# Reshaping a minibinder against a polysaccharide biosynthesis domain-containing protein

The site on this polysaccharide biosynthesis domain-containing protein from Neoptera posed a problem of mixed chemistry. A binder had to cover nonpolar side chains, pair with exposed backbone and accommodate nearby charges of both signs.

Target sequence: MKILCSVDPKHLKLTPHDDLIYKSFREVFPNLSIAKLNEDEMKSPEGKNKWRPFCEQFKDIIEDYSMGTLLRADCTDEYSEQNSILATRIQFYAIELARNREGLNDLIRQKFKPKKLTKNS

Starting binder: MIKRLLNEVARNLSPKTRKKIYRKVKRYYRKYGRKDPEKATDKIYLYLLLVAMRNGISAPFPFKL

Here is the predicted structure of the unmutated complex.
Amino acid sequence: MKILCSVDPKHLKLTPHDDLIYKSFREVFPNLSIAKLNEDEMKSPEGKNKWRPFCEQFKDIIEDYSMGTLLRADCTDEYSEQNSILATRIQFYAIELARNREGLNDLIRQKFKPKKLTKNS
Amino acid sequence: MIKRLLNEVARNLSPKTRKKIYRKVKRYYRKYGRKDPEKATDKIYLYLLLVAMRNGISAPFPFKL
């Protein structure tokens, strides 16, 4: 959480292979809305059939490819039982990289920006 | 495996907090388990991951779509 406040999201590295992940993500999902995710679509048979091959391509590339994590549904809110989706690590990396690079996580940075970064507290 | 994740998270927390977690997990299973066992499992995993995140616990687990 505080990392987003201290660092420009567009330059935040998540993996050694961020460029590959992001490029591949938008090739496969060119128009997927990522500001607010539709969990039912992601978890549908059709959604899984599209996401599974995408994730599998990183099998020998990303160390934690087969691990799970939490992913915020709405990128303007924090993690909560209502705003969290159980996802693969690859889904997390792809969506958060896209959110960071496409400016969608800038809102959290704006909320914490003015007072902490310019004052000696 | 829920049991492995539950044990990993619970091991790093106080007995009072462990009891609270076990109670919440049981409640999710009772609420969703008969109608939609997959949903119950997902809710429990999600809850345990939130607990781990809030407490700075590393709790890796396998997950497949």

The 65-residue binder laid its third helix across the target's Leu70 and Leu86, ran its C-terminal loop along target Ser66 and Gly68, and reached target Glu81 from its second helix. All structures and binding outcomes here were computer predictions, not measurements, with a model's rating of the interface deciding each comparison.

A script chose the swaps, all in the binder. Each variant was built from and compared with the parent sequence, meaning the best design up to that point.

## The C-terminal loop and the helix beside it

F63Y+L65Q changed two loop residues. Phe63 had paired its backbone with target Ser66 and rested on Gly68, Leu86, Ala87 and Thr88, while Leu65 had nestled among target Trp51, Arg52, Thr88 and Gln91. Predicted affinity was about the same, so the parent stayed. Tyr63 added a hydrogen bond to target Lys43, while Gln65 kept a backbone hydrogen bond to target Arg52 but left its niche for Lys48. A gain and a loss may have cancelled.

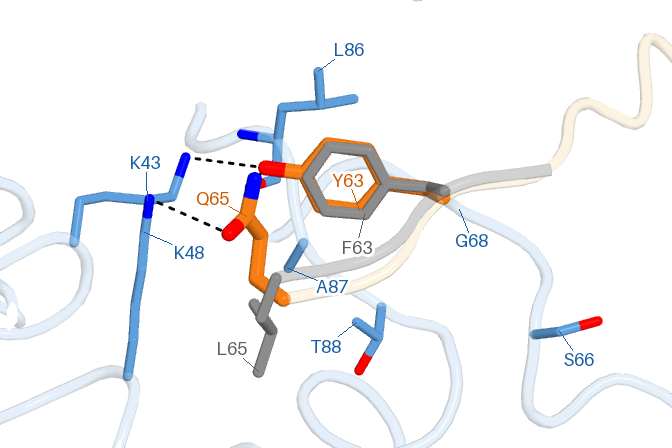
F63Y+L65Q near target Lys43, Lys48, Leu86 and Thr88, with old side chains in gray, new ones in orange and target residues in blue. In every panel, a dashed line is a polar contact in that particular model; only those that persist from model to model count as bonds in the text.

L46Y+L49W enlarged two leucines on the third helix, where Leu46 had touched target Glu81 and Ser84, and Leu49 had touched Leu70. The variant came out far behind in the prediction. The model could not place the binder reliably, suggesting that one or both rings were too bulky for this face.

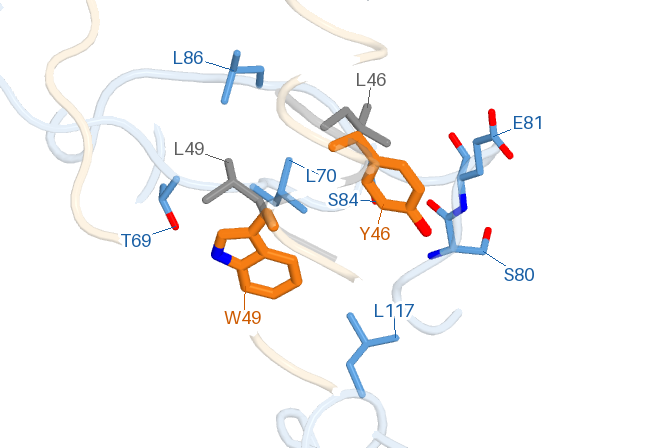
L46Y+L49W with target Leu70, Glu81, Ser84 and Leu86.

P60S+F63Y replaced Pro60, which had no consistent target partner, and Phe63, which lay over target Gly68 and Leu86 through Thr88. The pair was predicted to boost binding and became the parent sequence. Tyr63 preserved the ring's contacts and again hydrogen-bonded to target Lys43, while Ser60 only grazed target Met67. The binder's Asp42 also gained a salt bridge to that lysine and contact with target Leu86. The added hydroxyl on the ring was a plausible cause, but neither swap was tested alone.

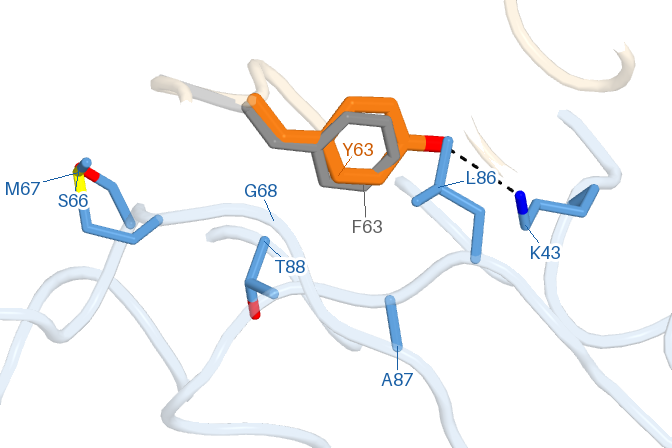
F63Y with target Lys43, Ser66, Gly68, Leu86 and Thr88.

L65N altered the terminal leucine, which in the new parent contacted target Trp51, Arg52, Cys55, Thr88 and Gln91. Predicted affinity was lower. Asn65 retained only the backbone hydrogen bond to target Arg52, probably because a short, polar amide could not replace leucine's nonpolar packing.

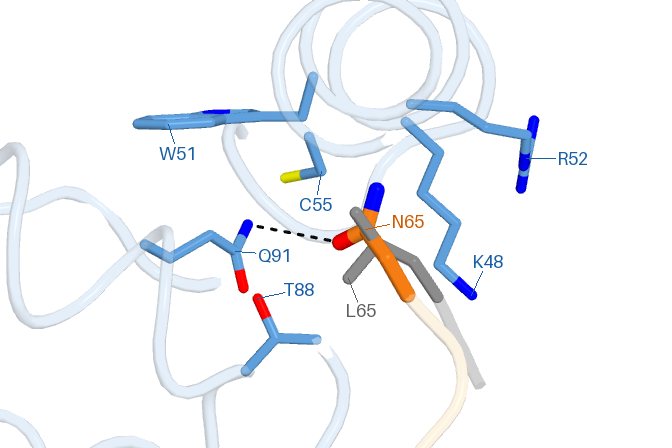
L65N with target Trp51, Arg52, Cys55, Thr88 and Gln91.

Y63V removed the tyrosine that bonded to target Lys43 and covered Gly68 and Leu86 through Thr88. This variant was less likely to bind, by the model. Val63 kept the backbone pairing but reached neither Lys43 nor Ala87 of the target, and the binder's Asp42 lost touch with target Leu86. Valine apparently lacked both the span and the polar tip that suited this spot.

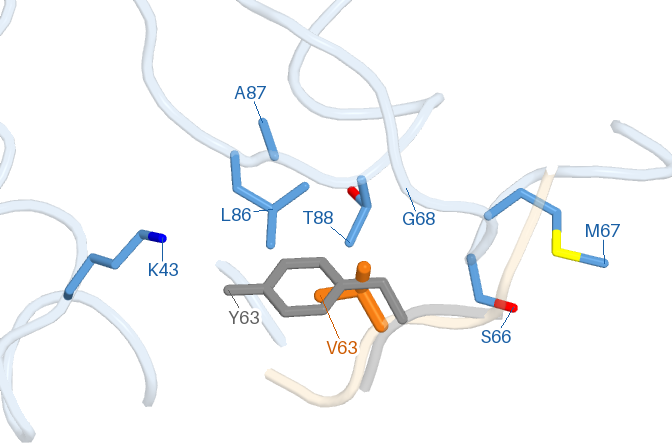
Y63V with target Lys43, Ser66, Leu86, Ala87 and Thr88.

## The helical face and its charged rim

D42P+L49Y replaced Asp42, partner to target Lys43 and Leu86, and Leu49, which sat against target Thr69 and Leu70. The result was far inferior by the score. Pro42 made no lasting contact and Tyr49 kept only Leu70. Some contacts formed elsewhere, but the binder's Glu38 lost its salt bridge to target Lys48. Lost charge pairing, a helix distorted by proline and crowding by tyrosine could each have contributed.

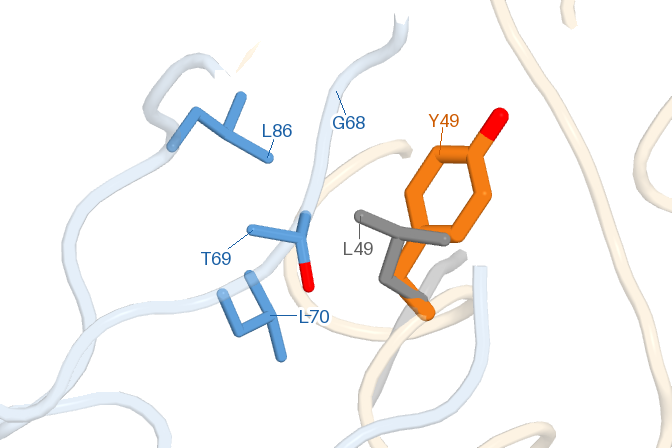
L49Y with target Gly68, Thr69, Leu70 and Leu86.

R54H changed an arginine that only brushed target Tyr79 and Ser80. The prediction hardly moved, and the swap was not kept. His54 still skimmed Tyr79, consistent with a peripheral position that contributed little.

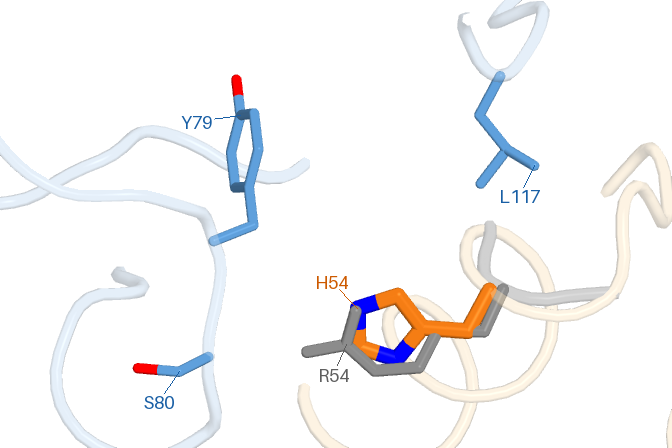
R54H with target Tyr79 and Ser80.

K24F+E38D altered two salt-bridging residues, Lys24 opposite target Glu81 and Glu38 opposite target Lys48. It was predicted to diminish binding. Neither replacement held a steady contact: phenylalanine had no charge, and aspartate was probably too short. The loss could not be assigned to either swap alone.

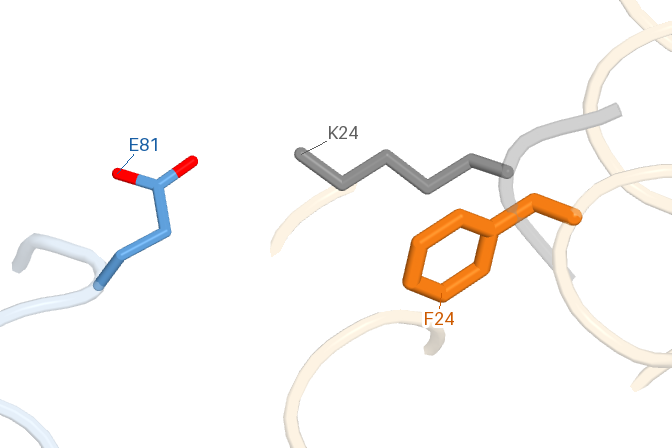
K24F with target Glu81.

Y45W enlarged the ring that leaned on target Leu86. It came out behind in the prediction. Trp45 still leaned on Leu86, so the contacts did not explain the decline.

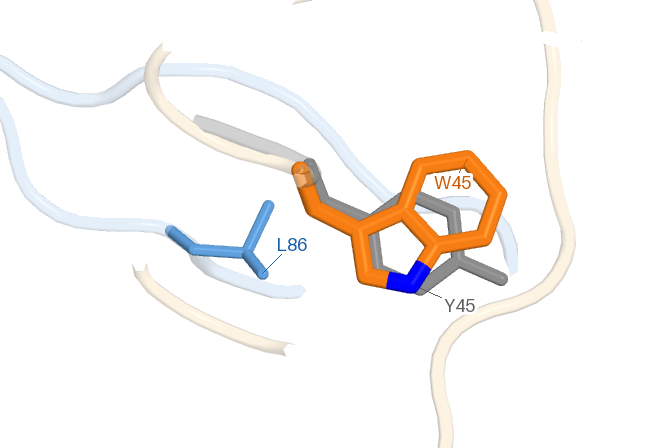
Y45W with target Leu86.

L49I exchanged the leucine on target Thr69 and Leu70 for its isomer. Predicted affinity was lower. Ile49 held Leu70 but lost Thr69, which the binder's Phe61 now touched. Since size and nonpolar character were unchanged, shape probably mattered: isoleucine branches closer to the backbone and is less comfortable in a helix.

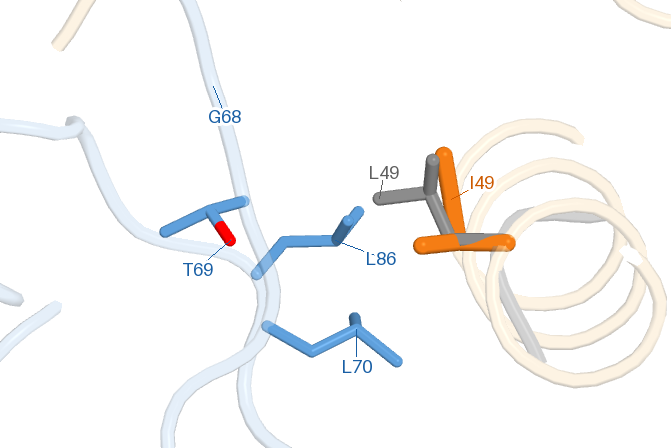
L49I with target Gly68, Thr69, Leu70 and Leu86.

## The loop's side-chain niches

L65M put a flexible, nonpolar chain where leucine had met target Trp51, Arg52, Cys55, Thr88 and Gln91. It finished level with the parent in the prediction and was not adopted. Met65 kept all those partners except Gln91, suggesting that another aliphatic chain could fill the niche. The salt bridge from binder Glu38 to target Lys48 disappeared without evident cost.

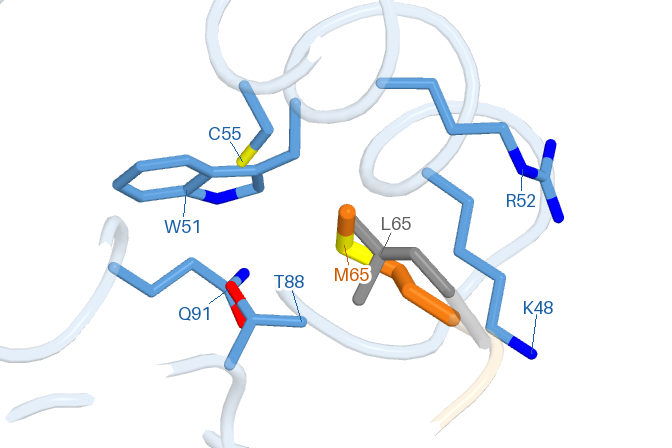
L65M with target Trp51, Arg52, Cys55, Thr88 and Gln91.

Y63H+L65Y replaced both the tyrosine bonded to target Lys43 and the leucine beside target Trp51. This variant was much less likely to bind, by the model. His63 kept the packing but lost the bond to Lys43. Tyr65 touched target Cys55 and hydrogen-bonded to Thr88, but gave up Trp51, Gln91 and Arg52, including the backbone bond. Salt bridges from the binder's Glu38 and Asp42 also vanished. Weakening both anchors together may explain the size of the drop.

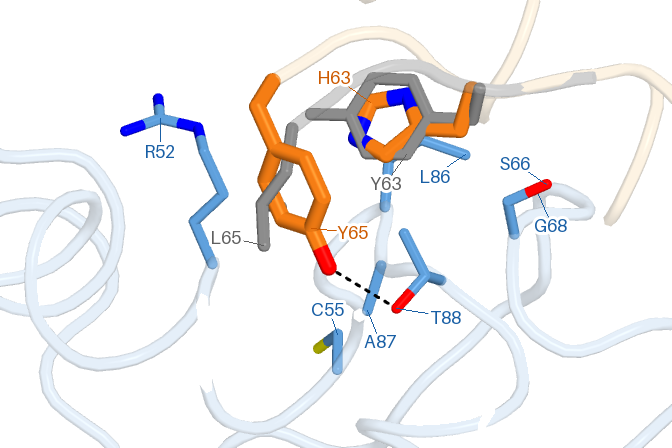
Y63H+L65Y with target Arg52, Cys55, Ser66, Leu86 and Thr88.

## Around target Glu81 and the neighboring strands

Y28R put a positive charge on the second helix, where Tyr28 made only glancing contact with target Glu81 in this parent. Predicted affinity was essentially unchanged, and the parent stayed. Arg28 formed a salt bridge with Glu81 while the binder's Lys24 lost its own, so one partner seemed merely to replace another.

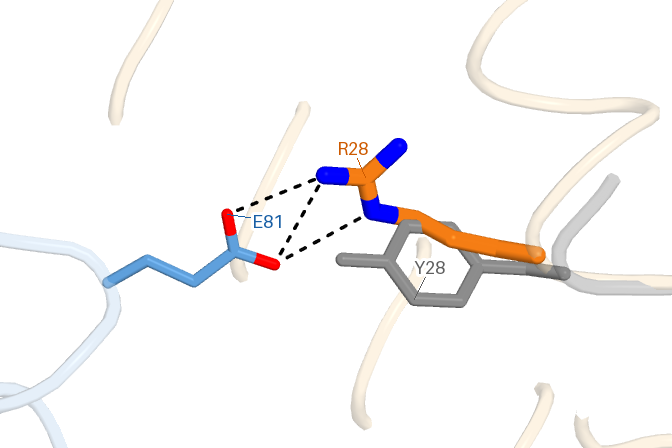
Y28R with target Glu81.

Y47D+Y63W changed Tyr47, at the fringe of target Glu81, and Tyr63, the partner of target Lys43. The pair was inferior by the score. Asp47 set a negative charge near Glu81, and Trp63 kept the packing without the hydrogen bond to Lys43. The binder's Glu38 and Asp42 lost their salt bridges, and its Tyr45 left target Leu86. Repulsion, the missing hydroxyl or both could have been responsible.

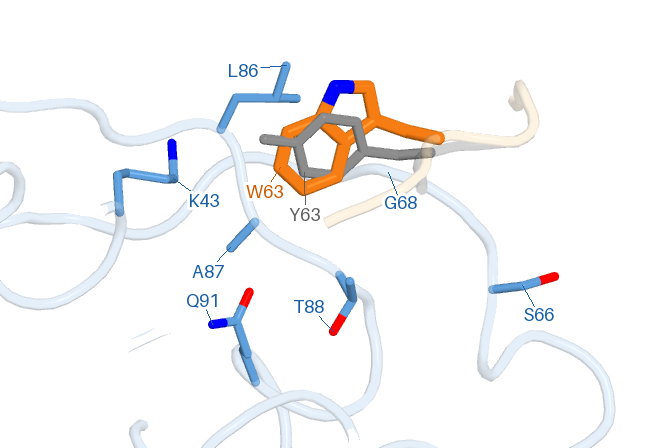
Y63W with target Lys43, Gly68, Leu86, Ala87 and Thr88.

E38R+L50V reversed the charge paired with target Lys48 and shortened the leucine spanning target Leu70, Tyr79, Ser80 and Glu81. The prediction showed no real difference, so neither swap was retained. Arg38 sat near the like-charged Lys48, Val50 kept only Leu70 and Ser80, and the binder's Asp42 lost its salt bridge. The contacts did not account for this tolerance, which cautioned against treating every salt bridge as essential.

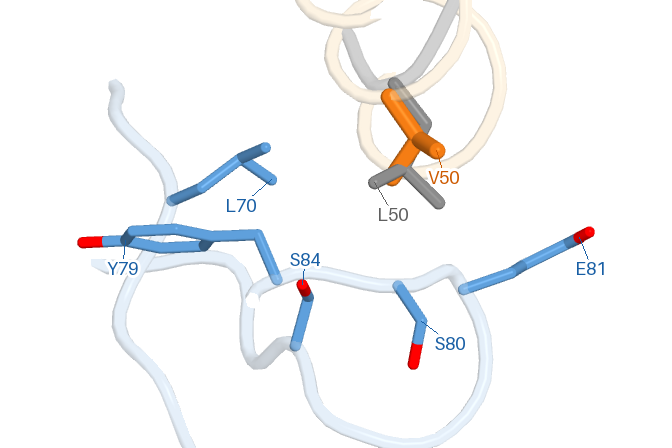
L50V with target Leu70, Tyr79, Ser80 and Glu81.

K35R changed a second-helix lysine with no regular target partner. It tied with the parent in the prediction and was set aside. Arg35 found no partner either, as expected of a conservative swap away from the interface.

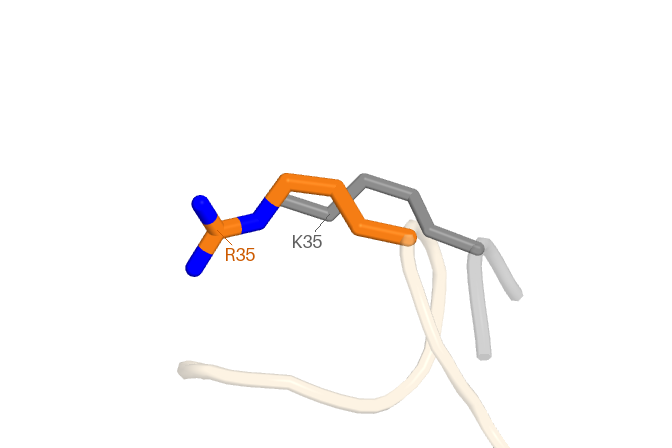
K35R, with no target residue close enough to be drawn.

L46A trimmed the third-helix leucine that pressed on target Ser84 and Ile85 in this parent. It came out far ahead in the prediction and became the parent sequence. Ala46 only lightly touched target Leu70, Ser84 and Leu86, but new salt bridges joined binder Lys39 to target Asp40 and binder Lys43 to target Glu39. Leucine may have propped the helix away from the target, with the small, helix-friendly alanine letting it settle.

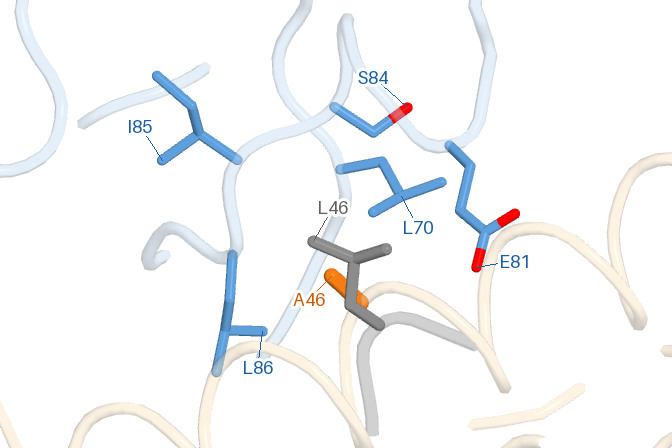
L46A with target Leu70, Glu81, Ser84, Ile85 and Leu86.

## What the predictions favored at this site

The best design carried L46A+P60S+F63Y. It was far superior to the start by the score, and its interface was modelled with confidence.

Final binder: MIKRLLNEVARNLSPKTRKKIYRKVKRYYRKYGRKDPEKATDKIYAYLLLVAMRNGISASFPYKL

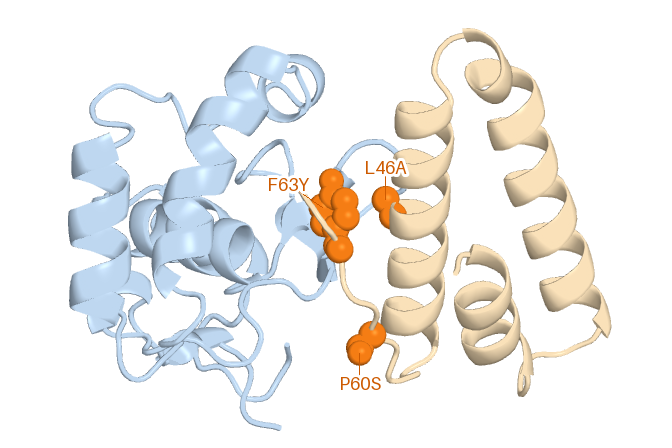
The final complex, with the target in pale blue, the binder in pale orange and side chains that differ from the start as orange spheres.

On the binder's third helix, the predictions favored a small side chain at position 46, the clearest gain from a single swap. Leucine was preferred at 49, against target Thr69 and Leu70, and tyrosine over tryptophan at 45, against target Leu86. Binder Leu50 and Met53 completed the cover over target Leu70 and Tyr79, although Met53 was never varied.

In the binder's loop, Phe61 (also untested) and Tyr63 paired their backbones with target Gly68 and Ser66. The model favored tyrosine at 63, whose ring covered the strands while its hydroxyl reached target Lys43. Position 65 was best served by leucine or methionine beside target Trp51 and Thr88.

Around the rim, binder Lys24, Lys39 and Lys43 met target Glu81, Asp40 and Glu39, while binder Glu38 and Asp42 met target Lys48 and Lys43. Individual pairs sometimes proved dispensable, and binder positions 28, 35 and 54 tolerated the swaps tried. The predictions argued against isoleucine at 49, valine at 63 and asparagine at 65. With less certainty, because the swaps came in pairs, they also disfavored aromatic rings at 46, 49 or 65, histidine or tryptophan at 63, proline at 42 and an acid facing target Glu81.